Target: type II toxin-antitoxin system RelE/ParE family toxin, from Varibaculum.

Target sequence: MSARYTVSYTRAAYNDLRGISSYISNSLLAPESAKRQTENLREQIRDLDTLPLRYPLVGWEPWRSMGIRRVAAGKYVIFYEVDENQEKVEVIRVVYSGRNLEEITKDLEK

Starting antibody Fv, with heavy (HC) and light (LC) chains each numbered sequentially: VH: QVQLVESGAEVKKPGSSVKVSCKASGGTFSDAEDSWVRQAPGRGLEWMGRFSLSRDRANYAQNFPGRVTITADKSTSTVYMELRSLTSDDTAVYYCARILELFVLAVWGQGTMVTVSS VL: AIRMTQSPSTLSASVGDRVTITCRASQTILPALAWYQQKPGKAPKLLIYDADILQSGVPSRFSGSGSGTEFTLTISSLQPDDFATYYCQQYYDVSGWTFGQGTRLEIK

In silico complex, binder last:
Amino acid sequence: MSARYTVSYTRAAYNDLRGISSYISNSLLAPESAKRQTENLREQIRDLDTLPLRYPLVGWEPWRSMGIRRVAAGKYVIFYEVDENQEKVEVIRVVYSGRNLEEITKDLEK
Amino acid sequence: QVQLVESGAEVKKPGSSVKVSCKASGGTFSDAEDSWVRQAPGRGLEWMGRFSLSRDRANYAQNFPGRVTITADKSTSTVYMELRSLTSDDTAVYYCARILELFVLAVWGQGTMVTVSS
Amino acid sequence: AIRMTQSPSTLSASVGDRVTITCRASQTILPALAWYQQKPGKAPKLLIYDADILQSGVPSRFSGSGSGTEFTLTISSLQPDDFATYYCQQYYDVSGWTFGQGTRLEIK
Repeated sequence: MSARYTVSYTRAAYNDLRGISSYISNSLLAPESAKRQTENLREQIRDLDTLPLRYPLVGWEPWRSMGIRRVAAGKYVIFYEVDENQEKVEVIRVVYSGRNLEEITKDLEK
Repeated sequence: QVQLVESGAEVKKPGSSVKVSCKASGGTFSDAEDSWVRQAPGRGLEWMGRFSLSRDRANYAQNFPGRVTITADKSTSTVYMELRSLTSDDTAVYYCARILELFVLAVWGQGTMVTVSS
Repeated sequence: AIRMTQSPSTLSASVGDRVTITCRASQTILPALAWYQQKPGKAPKLLIYDADILQSGVPSRFSGSGSGTEFTLTISSLQPDDFATYYCQQYYDVSGWTFGQGTRLEIK
């Protein structure tokens, strides 16, 4: 039986999630579609509690060397890190997939 | 609006099992996530576990090891919680509750009183 | 598991009073915290999520604040309808939610 990981998030990831939720609630004209996007994002984050190494490392540094992985969730990309020894997953960022993903790395270094 | 209606009160003997139902009306059931939360008389709230309809998968709180099974029937829009090996400590009101915003329990059923006595 | 501790356990107050209830977490939980109101014989009702966001339909006399490990719920002018028990709940651990033990707000 696979290990069940604890999943949590950084402050930056939490702020990303809060911003996404607020944007969807306030900005979209199709509230049921917006609700489905939020639900899919939630479920994809929770799915990281099993087999979290199944998704690829990011392709750029320094995140690749830090072991940061990515997974798509609809229009969003979830970046996360796995601590196998403590059986923990930490969601680092959640971003709209239309953004320049390498620039997001630079923003985090500041 | 989403409404959650639970099954009626139950009286059970120690050692038996109870299965409480939670029927949803309104909203989209296939994308839903429902949790079970219990409350012993005069006590606080205790999360028991959840079921994700989109993933067809349950997750359980660590303080109910092996005693809880949460399932769903999409054809009837109903989620079930079964608690096994009952003791008098399991006497409580059992609530189902639904997430509306990411991880927040916004819609609650009316509660099901389960009394465990000899 | 992340322990949530509320204080006080019981609070007596009069209509019109400003009341504050505190919730402390055993570790930082960011503002991933909800507040619920429960009246006798009824299900809990969500008041506040993300520590400071009011749920739709909740009166503006309710407010929340805090981050990290210490959070507060404030009622600016207590009304008779606010007589209830209040619970905080963390959802920082996405698979291990826990509630505070509750604060019972009684009318003097």

All structures and binding outcomes were computed rather than measured, and they could be mistaken.

## Round 1

The mutations were HC I99V + HC L102I + LC D52S. HC Ile99 lay against target Arg42, HC Leu102 touched target Leu17 and Thr38, and LC Asp52 formed a salt bridge with target Arg18. Against the running best, still the starting design, predicted binding was logged as about equivalent, and nothing was carried forward. HC Val99 kept its contact, HC Ile102 held only target Thr38, and the salt bridge disappeared. That bridge may have been dispensable, or offset by new HC contacts with target Glu39 and Arg42.

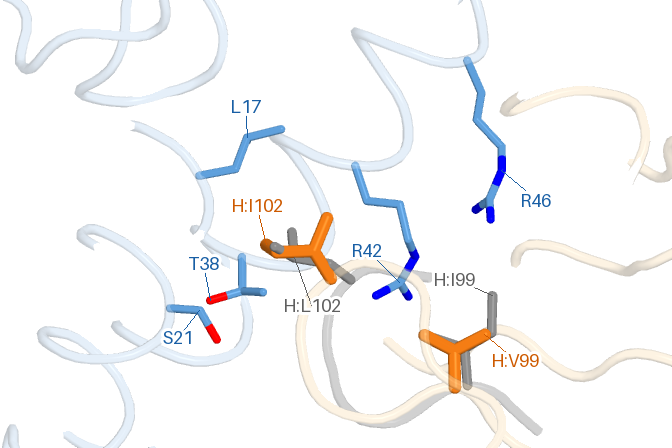
HC L102I + HC I99V near target Leu17, Thr38 and Arg42, with old side chains gray, new ones orange and target residues blue. Throughout, dashed lines are the polar contacts of just the one model drawn; some don't hold up in repeat predictions, and the text doesn't count them.

## Round 2

HC N59K + HC F103D replaced an asparagine that grazed target Arg4 and Asp49 and a ring resting on target Arg42 and Arg46. If tested, the variant was expected to come out behind the running best. No reliable binding mode emerged. Aspartate might seem a natural partner for arginines, but it probably could not replace the ring's broad packing surface. The lysine may also have contributed.

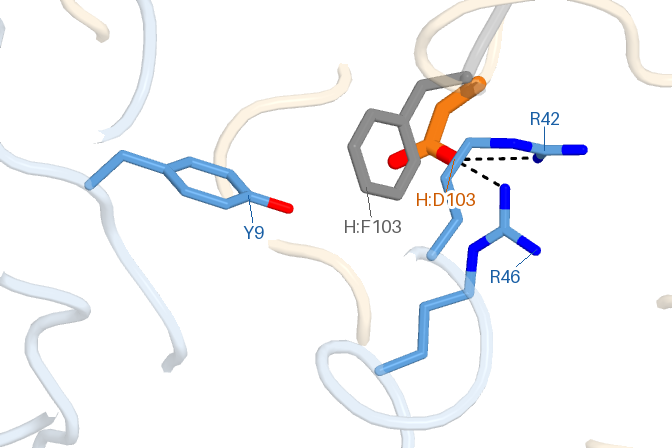
HC F103D with target Tyr9, Arg42 and Arg46.

## Round 3

In LC S95N + LC W97F, the serine had only brushed target Asp49, while the tryptophan leaned on target Arg46. The variant's predicted affinity increased, and it became the running best. LC Asn95 hydrogen-bonded to target Asp49 and to both the side chain and backbone of target Arg46, which LC Phe97 scarcely reached. An amide can both donate and accept hydrogen bonds, and these plausibly outweighed the lost ring contact, though neither mutation was tried alone.

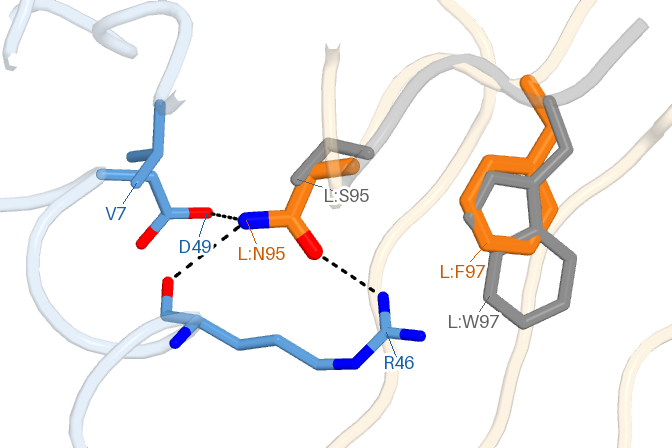
LC S95N + LC W97F with target Val7, Arg46 and Asp49.

## Round 4

Next came HC E33G + HC L102R + LC L30R. HC Glu33 had salt-bridged target Arg42 and Arg46, HC Leu102 touched target Leu17 and Ser21, and LC Leu30 covered target Tyr9, Thr10 and Arg11. The set left a far weaker predicted binder than the running best. HC Gly33 and LC Arg30 made no lasting contact, and HC Arg102 sat near the like charge of target Arg18. Removing an acid and adding positive charges probably suited this arginine-rich surface poorly.

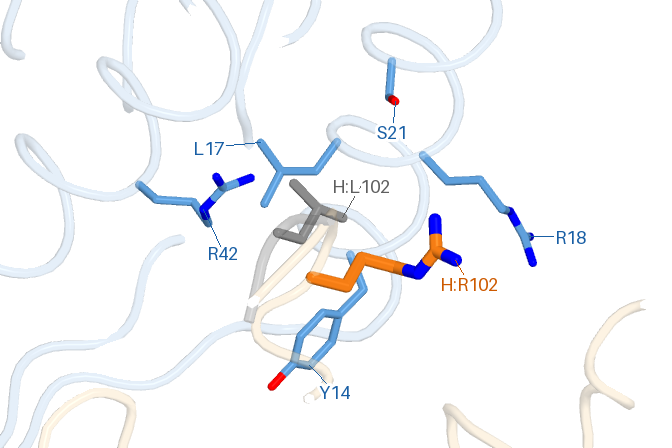
HC L102R with target Tyr14, Leu17, Arg18 and Ser21.

## Round 5

HC D31N + HC V104I changed an aspartate that paired with target Arg36 but crowded target Glu39, and a valine with no stable contact. When both were introduced, predicted binding improved greatly, and the variant became the running best. HC Asn31 hydrogen-bonded to target Glu39, while HC Ile104 stayed off the target. Relieving repulsion between the acids seemed worth the lost salt bridge, although an indirect effect of the isoleucine could not be excluded.

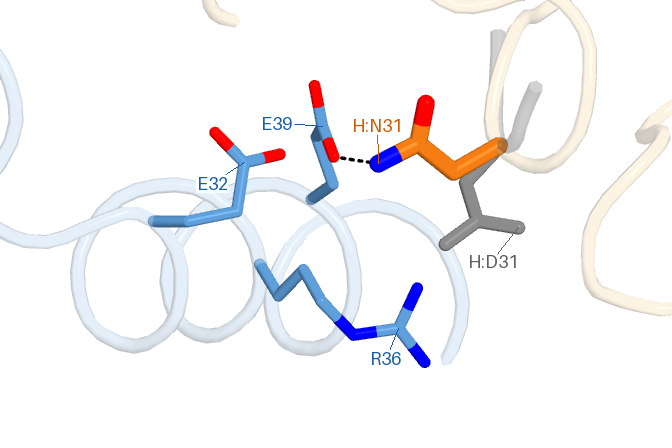
HC D31N with target Glu32, Arg36 and Glu39.

## Round 6

HC L100E + LC G96R altered two residues without consistent target contacts. Relative to the running best, predicted binding persisted essentially unchanged, and the pair was not kept. Neither new side chain engaged the target, which likely explained why the charges were tolerated.

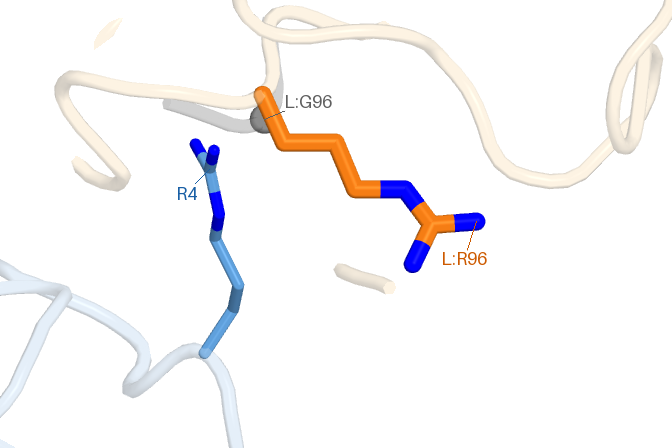
LC G96R with target Arg4.

## Round 7

Before HC I99M + LC L30I + LC A32P, HC Ile99 touched target Arg42, LC Leu30 spanned target Tyr9 to Arg11, and LC Ala32 sat against target Tyr9. The prediction was logged as far worse than the running best. The complex could not be modelled with confidence. Proline may have distorted the LC loop, or the other two side chains may have fitted poorly despite remaining hydrophobic.

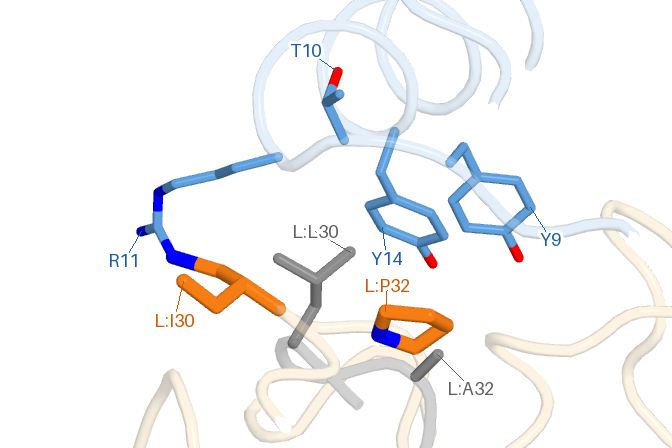
LC L30I + LC A32P with target Tyr9, Thr10, Arg11 and Tyr14.

## Round 8

The set was HC S52L + LC N95T + LC G96A. HC Ser52 hydrogen-bonded to target Glu43, LC Asn95 to target Arg4, Arg46 and Asp49, and LC Gly96 had no regular partner. In a test, this variant was expected to trail the running best. HC Leu52 merely rested on target Glu43, which lost its salt bridge to HC Arg50, and LC Thr95 shifted to target Thr6 and Val7. Trading polar bonds for simple packing probably left the target's charged groups less well satisfied.

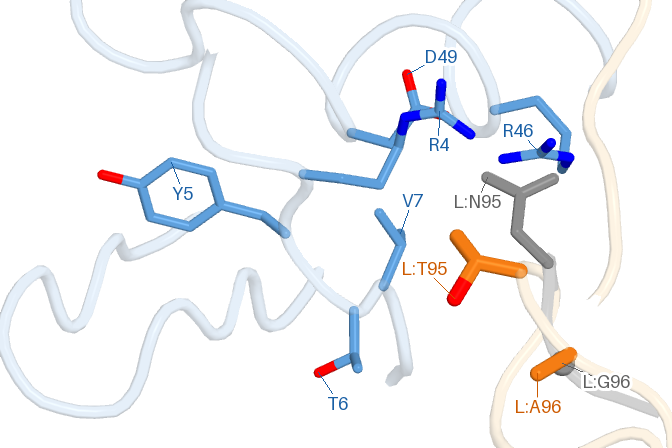
LC N95T + LC G96A with target Thr6, Val7, Arg46 and Asp49.

## Round 9

HC S52D + LC Y92R replaced the serine bonded to target Glu43 and a tyrosine lying over target Ser8 and Tyr9. Computed affinity decreased from that of the running best. LC Arg92 kept a hydrogen bond to the target Tyr9 backbone and gained a salt bridge with target Glu90, but HC Asp52 placed an acid against target Glu43. That repulsion, perhaps with the loss of the ring, apparently outweighed the new bridge.

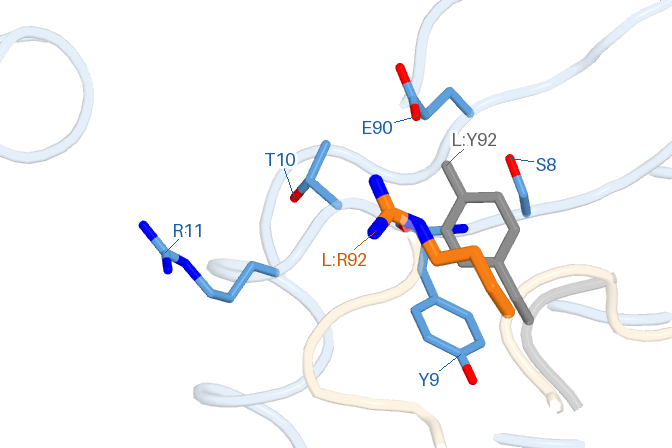
LC Y92R with target Ser8, Tyr9, Thr10 and Glu90.

## Round 10

HC L102Q + LC N95Y removed the leucine touching target Leu17, Arg18 and Ser21 and the asparagine bonded to target Arg46 and Asp49. The pair left the Fv a much weaker predicted binder than the running best. With no dependable structure, the cause remained conjecture: glutamine may have been too polar for the leucine's patch, and tyrosine too bulky to reproduce the amide's bonds.

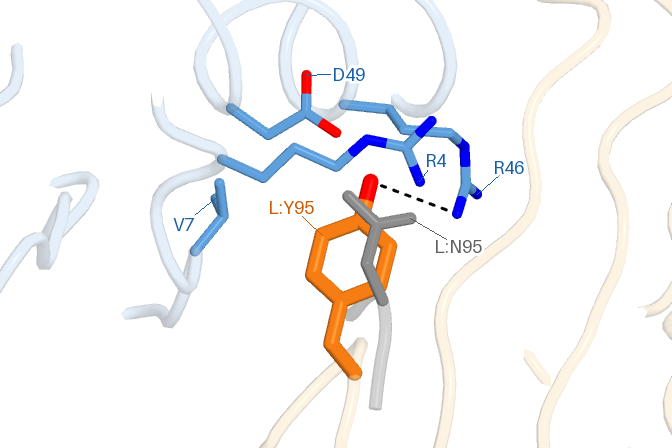
LC N95Y with target Arg4, Val7, Arg46 and Asp49.

## Round 11

In HC N31G + LC Y91G, the asparagine had hydrogen-bonded to target Glu39, and the tyrosine's backbone to target Tyr9. When the glycines entered the running best, modelled binding was sharply weakened. HC Gly31 hardly reached the target, while LC Gly91 kept the backbone bond. The lost contacts seemed modest for so large a drop, so added loop flexibility may have mattered too.

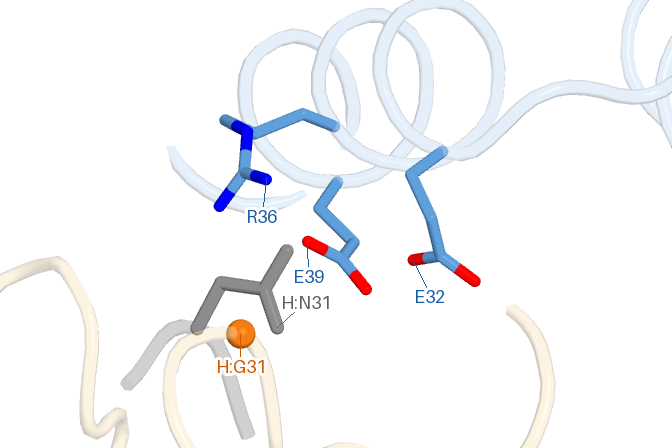
HC N31G with target Glu32, Arg36 and Glu39.

## Round 12

HC T28V + HC N59M changed residues that only skimmed target Glu32 and Asp49, respectively. Relative to the running best, predicted binding held about steady, and neither mutation was retained. HC Val28 remained marginal, HC Met59 settled against target Arg4, and HC Asn31 lost its bond to target Glu39. Small gains and losses at the rim may have cancelled.

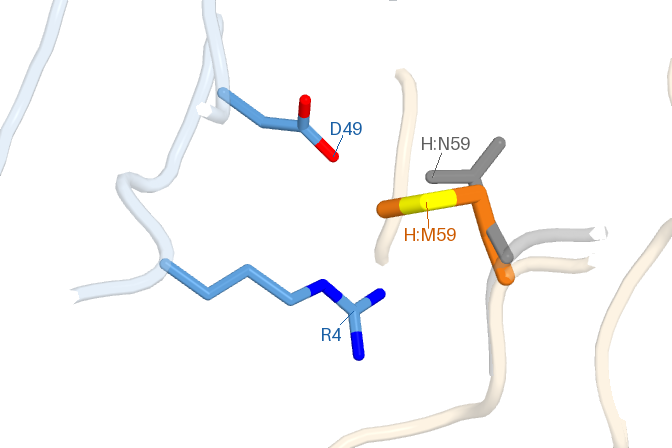
HC N59M with target Arg4 and Asp49.

## Round 13

HC I99V + HC L102F revisited the isoleucine on target Arg42 and the leucine on target Leu17, Arg18 and Ser21. Predicted binding was logged as worse than for the running best. HC Val99 kept its contact, and HC Phe102 spread across target Leu17, Ser21, Thr38, Leu41 and Arg42, while LC Asn95 lost a bond to target Arg46. Since the valine had been tolerated in round 1, the ring was the likelier cause, perhaps by nudging the interface out of alignment.

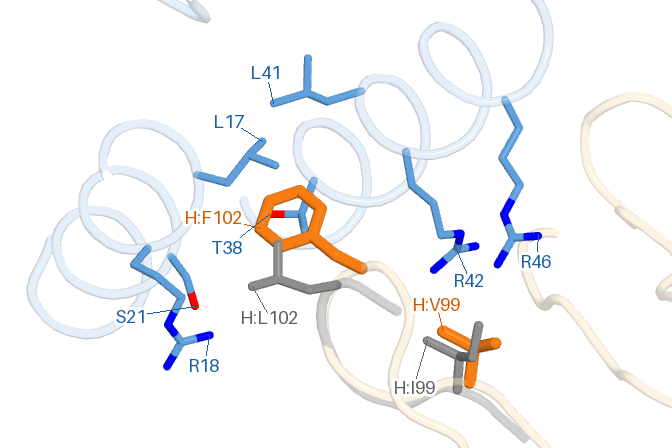
HC L102F + HC I99V with target Leu17, Ser21, Thr38, Leu41 and Arg42.

## Round 14

HC S52I + HC L102E replaced the hydroxyl partner of target Glu43 and the leucine beside target Leu17. If tested, the variant was predicted to fall far behind the running best. It yielded no trustworthy placement on the target. Isoleucine's side chain cannot hydrogen-bond, and glutamate is costly to bury against a leucine, so either could have been responsible.

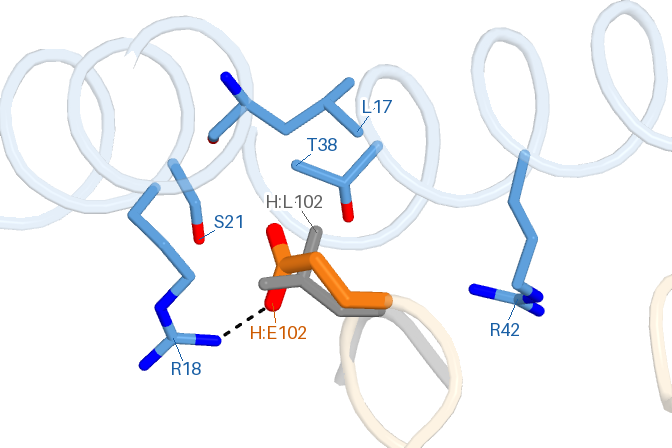
HC L102E with target Leu17, Arg18, Ser21 and Arg42.

## Round 15

In HC I99V + LC P31G, the isoleucine had touched target Arg42, and the proline target Arg11 and Tyr14. Predicted affinity dropped steeply from the running best. HC Val99 again held its contact, whereas LC Gly31 offered only a backbone hydrogen bond to target Tyr14. Given round 1, losing the proline's packing and rigidity was the more plausible explanation.

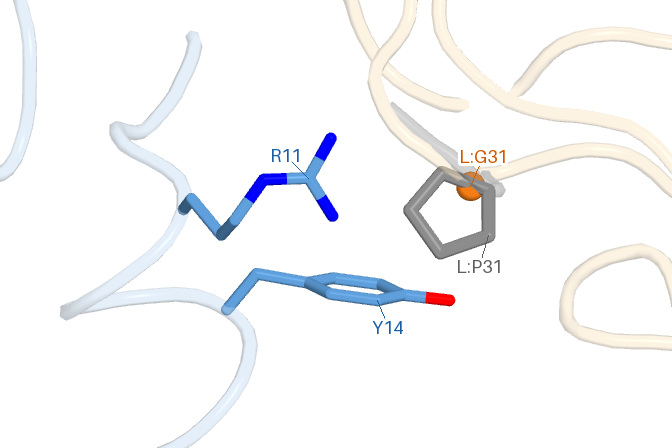
LC P31G with target Arg11 and Tyr14.

## Round 16

The mutations were HC R50K + LC I53V + LC V94P. HC Arg50 salt-bridged target Glu43, and LC Ile53 grazed target Arg18. LC Val94 nestled among target Val7, Tyr9 and Arg46, bonding backbone to backbone with that valine. The changes left a far weaker predicted binder than the running best, with no credible bound arrangement. Proline lacks a backbone NH and may have broken the pairing with the target strand, while lysine may not have matched arginine's reach.

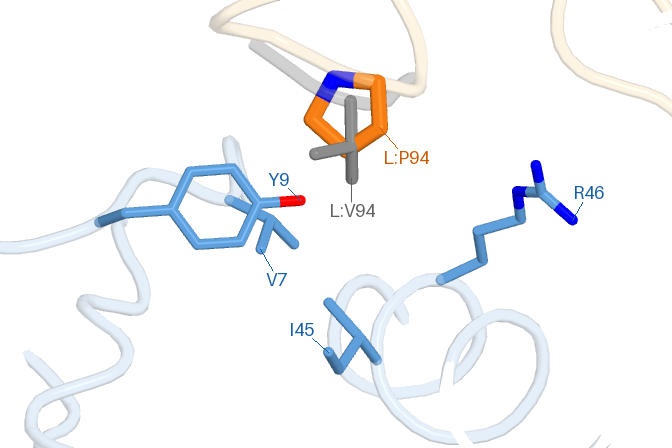
LC V94P with target Val7, Tyr9, Ile45 and Arg46.

## Round 17

HC L53P + HC L100E + HC E101D changed two leucines without persistent contacts and a glutamate hydrogen-bonded to target Ser25. When these were introduced, predicted binding improved, and the variant became the running best. HC Asp101 salt-bridged target Arg18 and hydrogen-bonded to target Ser21, suggesting that the shorter acid fitted this helix better. HC Pro53 and HC Glu100 stayed off the target, but HC Phe29 newly met target Glu32 and Lys35, so loop rearrangement may also have helped.

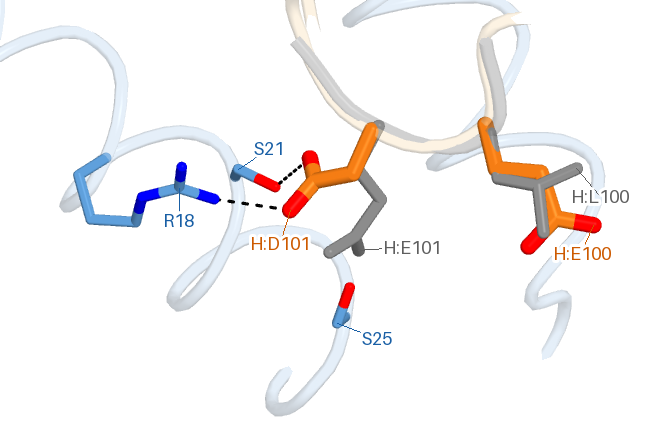
HC E101D + HC L100E with target Arg18, Ser21 and Ser25.

## Summary

The overall best came from round 17 and was predicted to bind far better than the start, with a confidently modelled interface. It carried HC D31N + HC L53P + HC L100E + HC E101D + HC V104I + LC S95N + LC W97F.

Final sequence: VH: QVQLVESGAEVKKPGSSVKVSCKASGGTFSNAEDSWVRQAPGRGLEWMGRFSPSRDRANYAQNFPGRVTITADKSTSTVYMELRSLTSDDTAVYYCARIEDLFILAVWGQGTMVTVSS VL: AIRMTQSPSTLSASVGDRVTITCRASQTILPALAWYQQKPGKAPKLLIYDADILQSGVPSRFSGSGSGTEFTLTISSLQPDDFATYYCQQYYDVNGFTFGQGTRLEIK

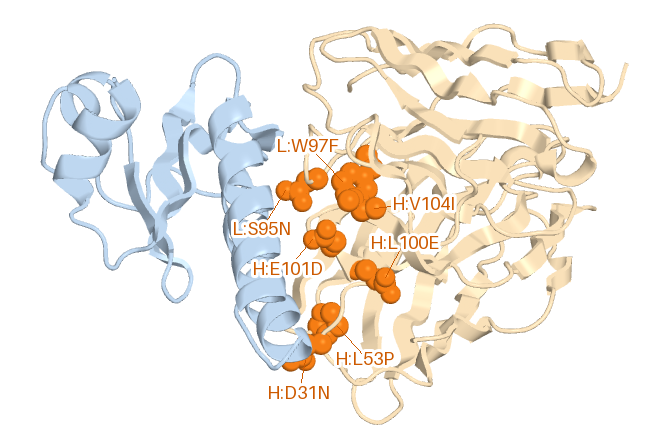
The whole final complex, with the target pale blue, the binder pale orange and side chains that differ from the start as orange spheres.

The predictions favored matching the target's charges patch by patch. Target Glu43, Asp47 and Asp49 were met by HC Arg50, Arg55 and Arg57, a small hydroxyl at HC Ser52 and an amide at LC Asn95. Target Arg46 paired with HC Glu33, and target Arg18 with HC Asp101 and LC Asp50. Near target Glu39, designs with neutral HC Asn31 did best. Its hydrogen bond did not survive in the final model, so avoiding repulsion may have mattered more.

They also favored packing groups of the proper size: leucine at HC 102 against target Leu17, and an aromatic ring at HC 103 against target Tyr9, Arg42 and Arg46. LC Leu30, Ala32, Tyr92 and Val94 surrounded target Tyr9, while the backbones of LC Tyr91 and Val94 bonded to residues of that strand.

Because mutations always came in groups, the warnings remained inferences. The predictions disfavored acids facing target Glu39 or Glu43, bulky hydrophobes at HC 52, polar, charged or aromatic replacements at HC 102, and an acid at HC 103. They also went against losing LC Pro31 or LC Asn95, and against placing glycine or proline at contacting loop positions. An extra salt bridge or wider contact did not by itself make a better predicted binder.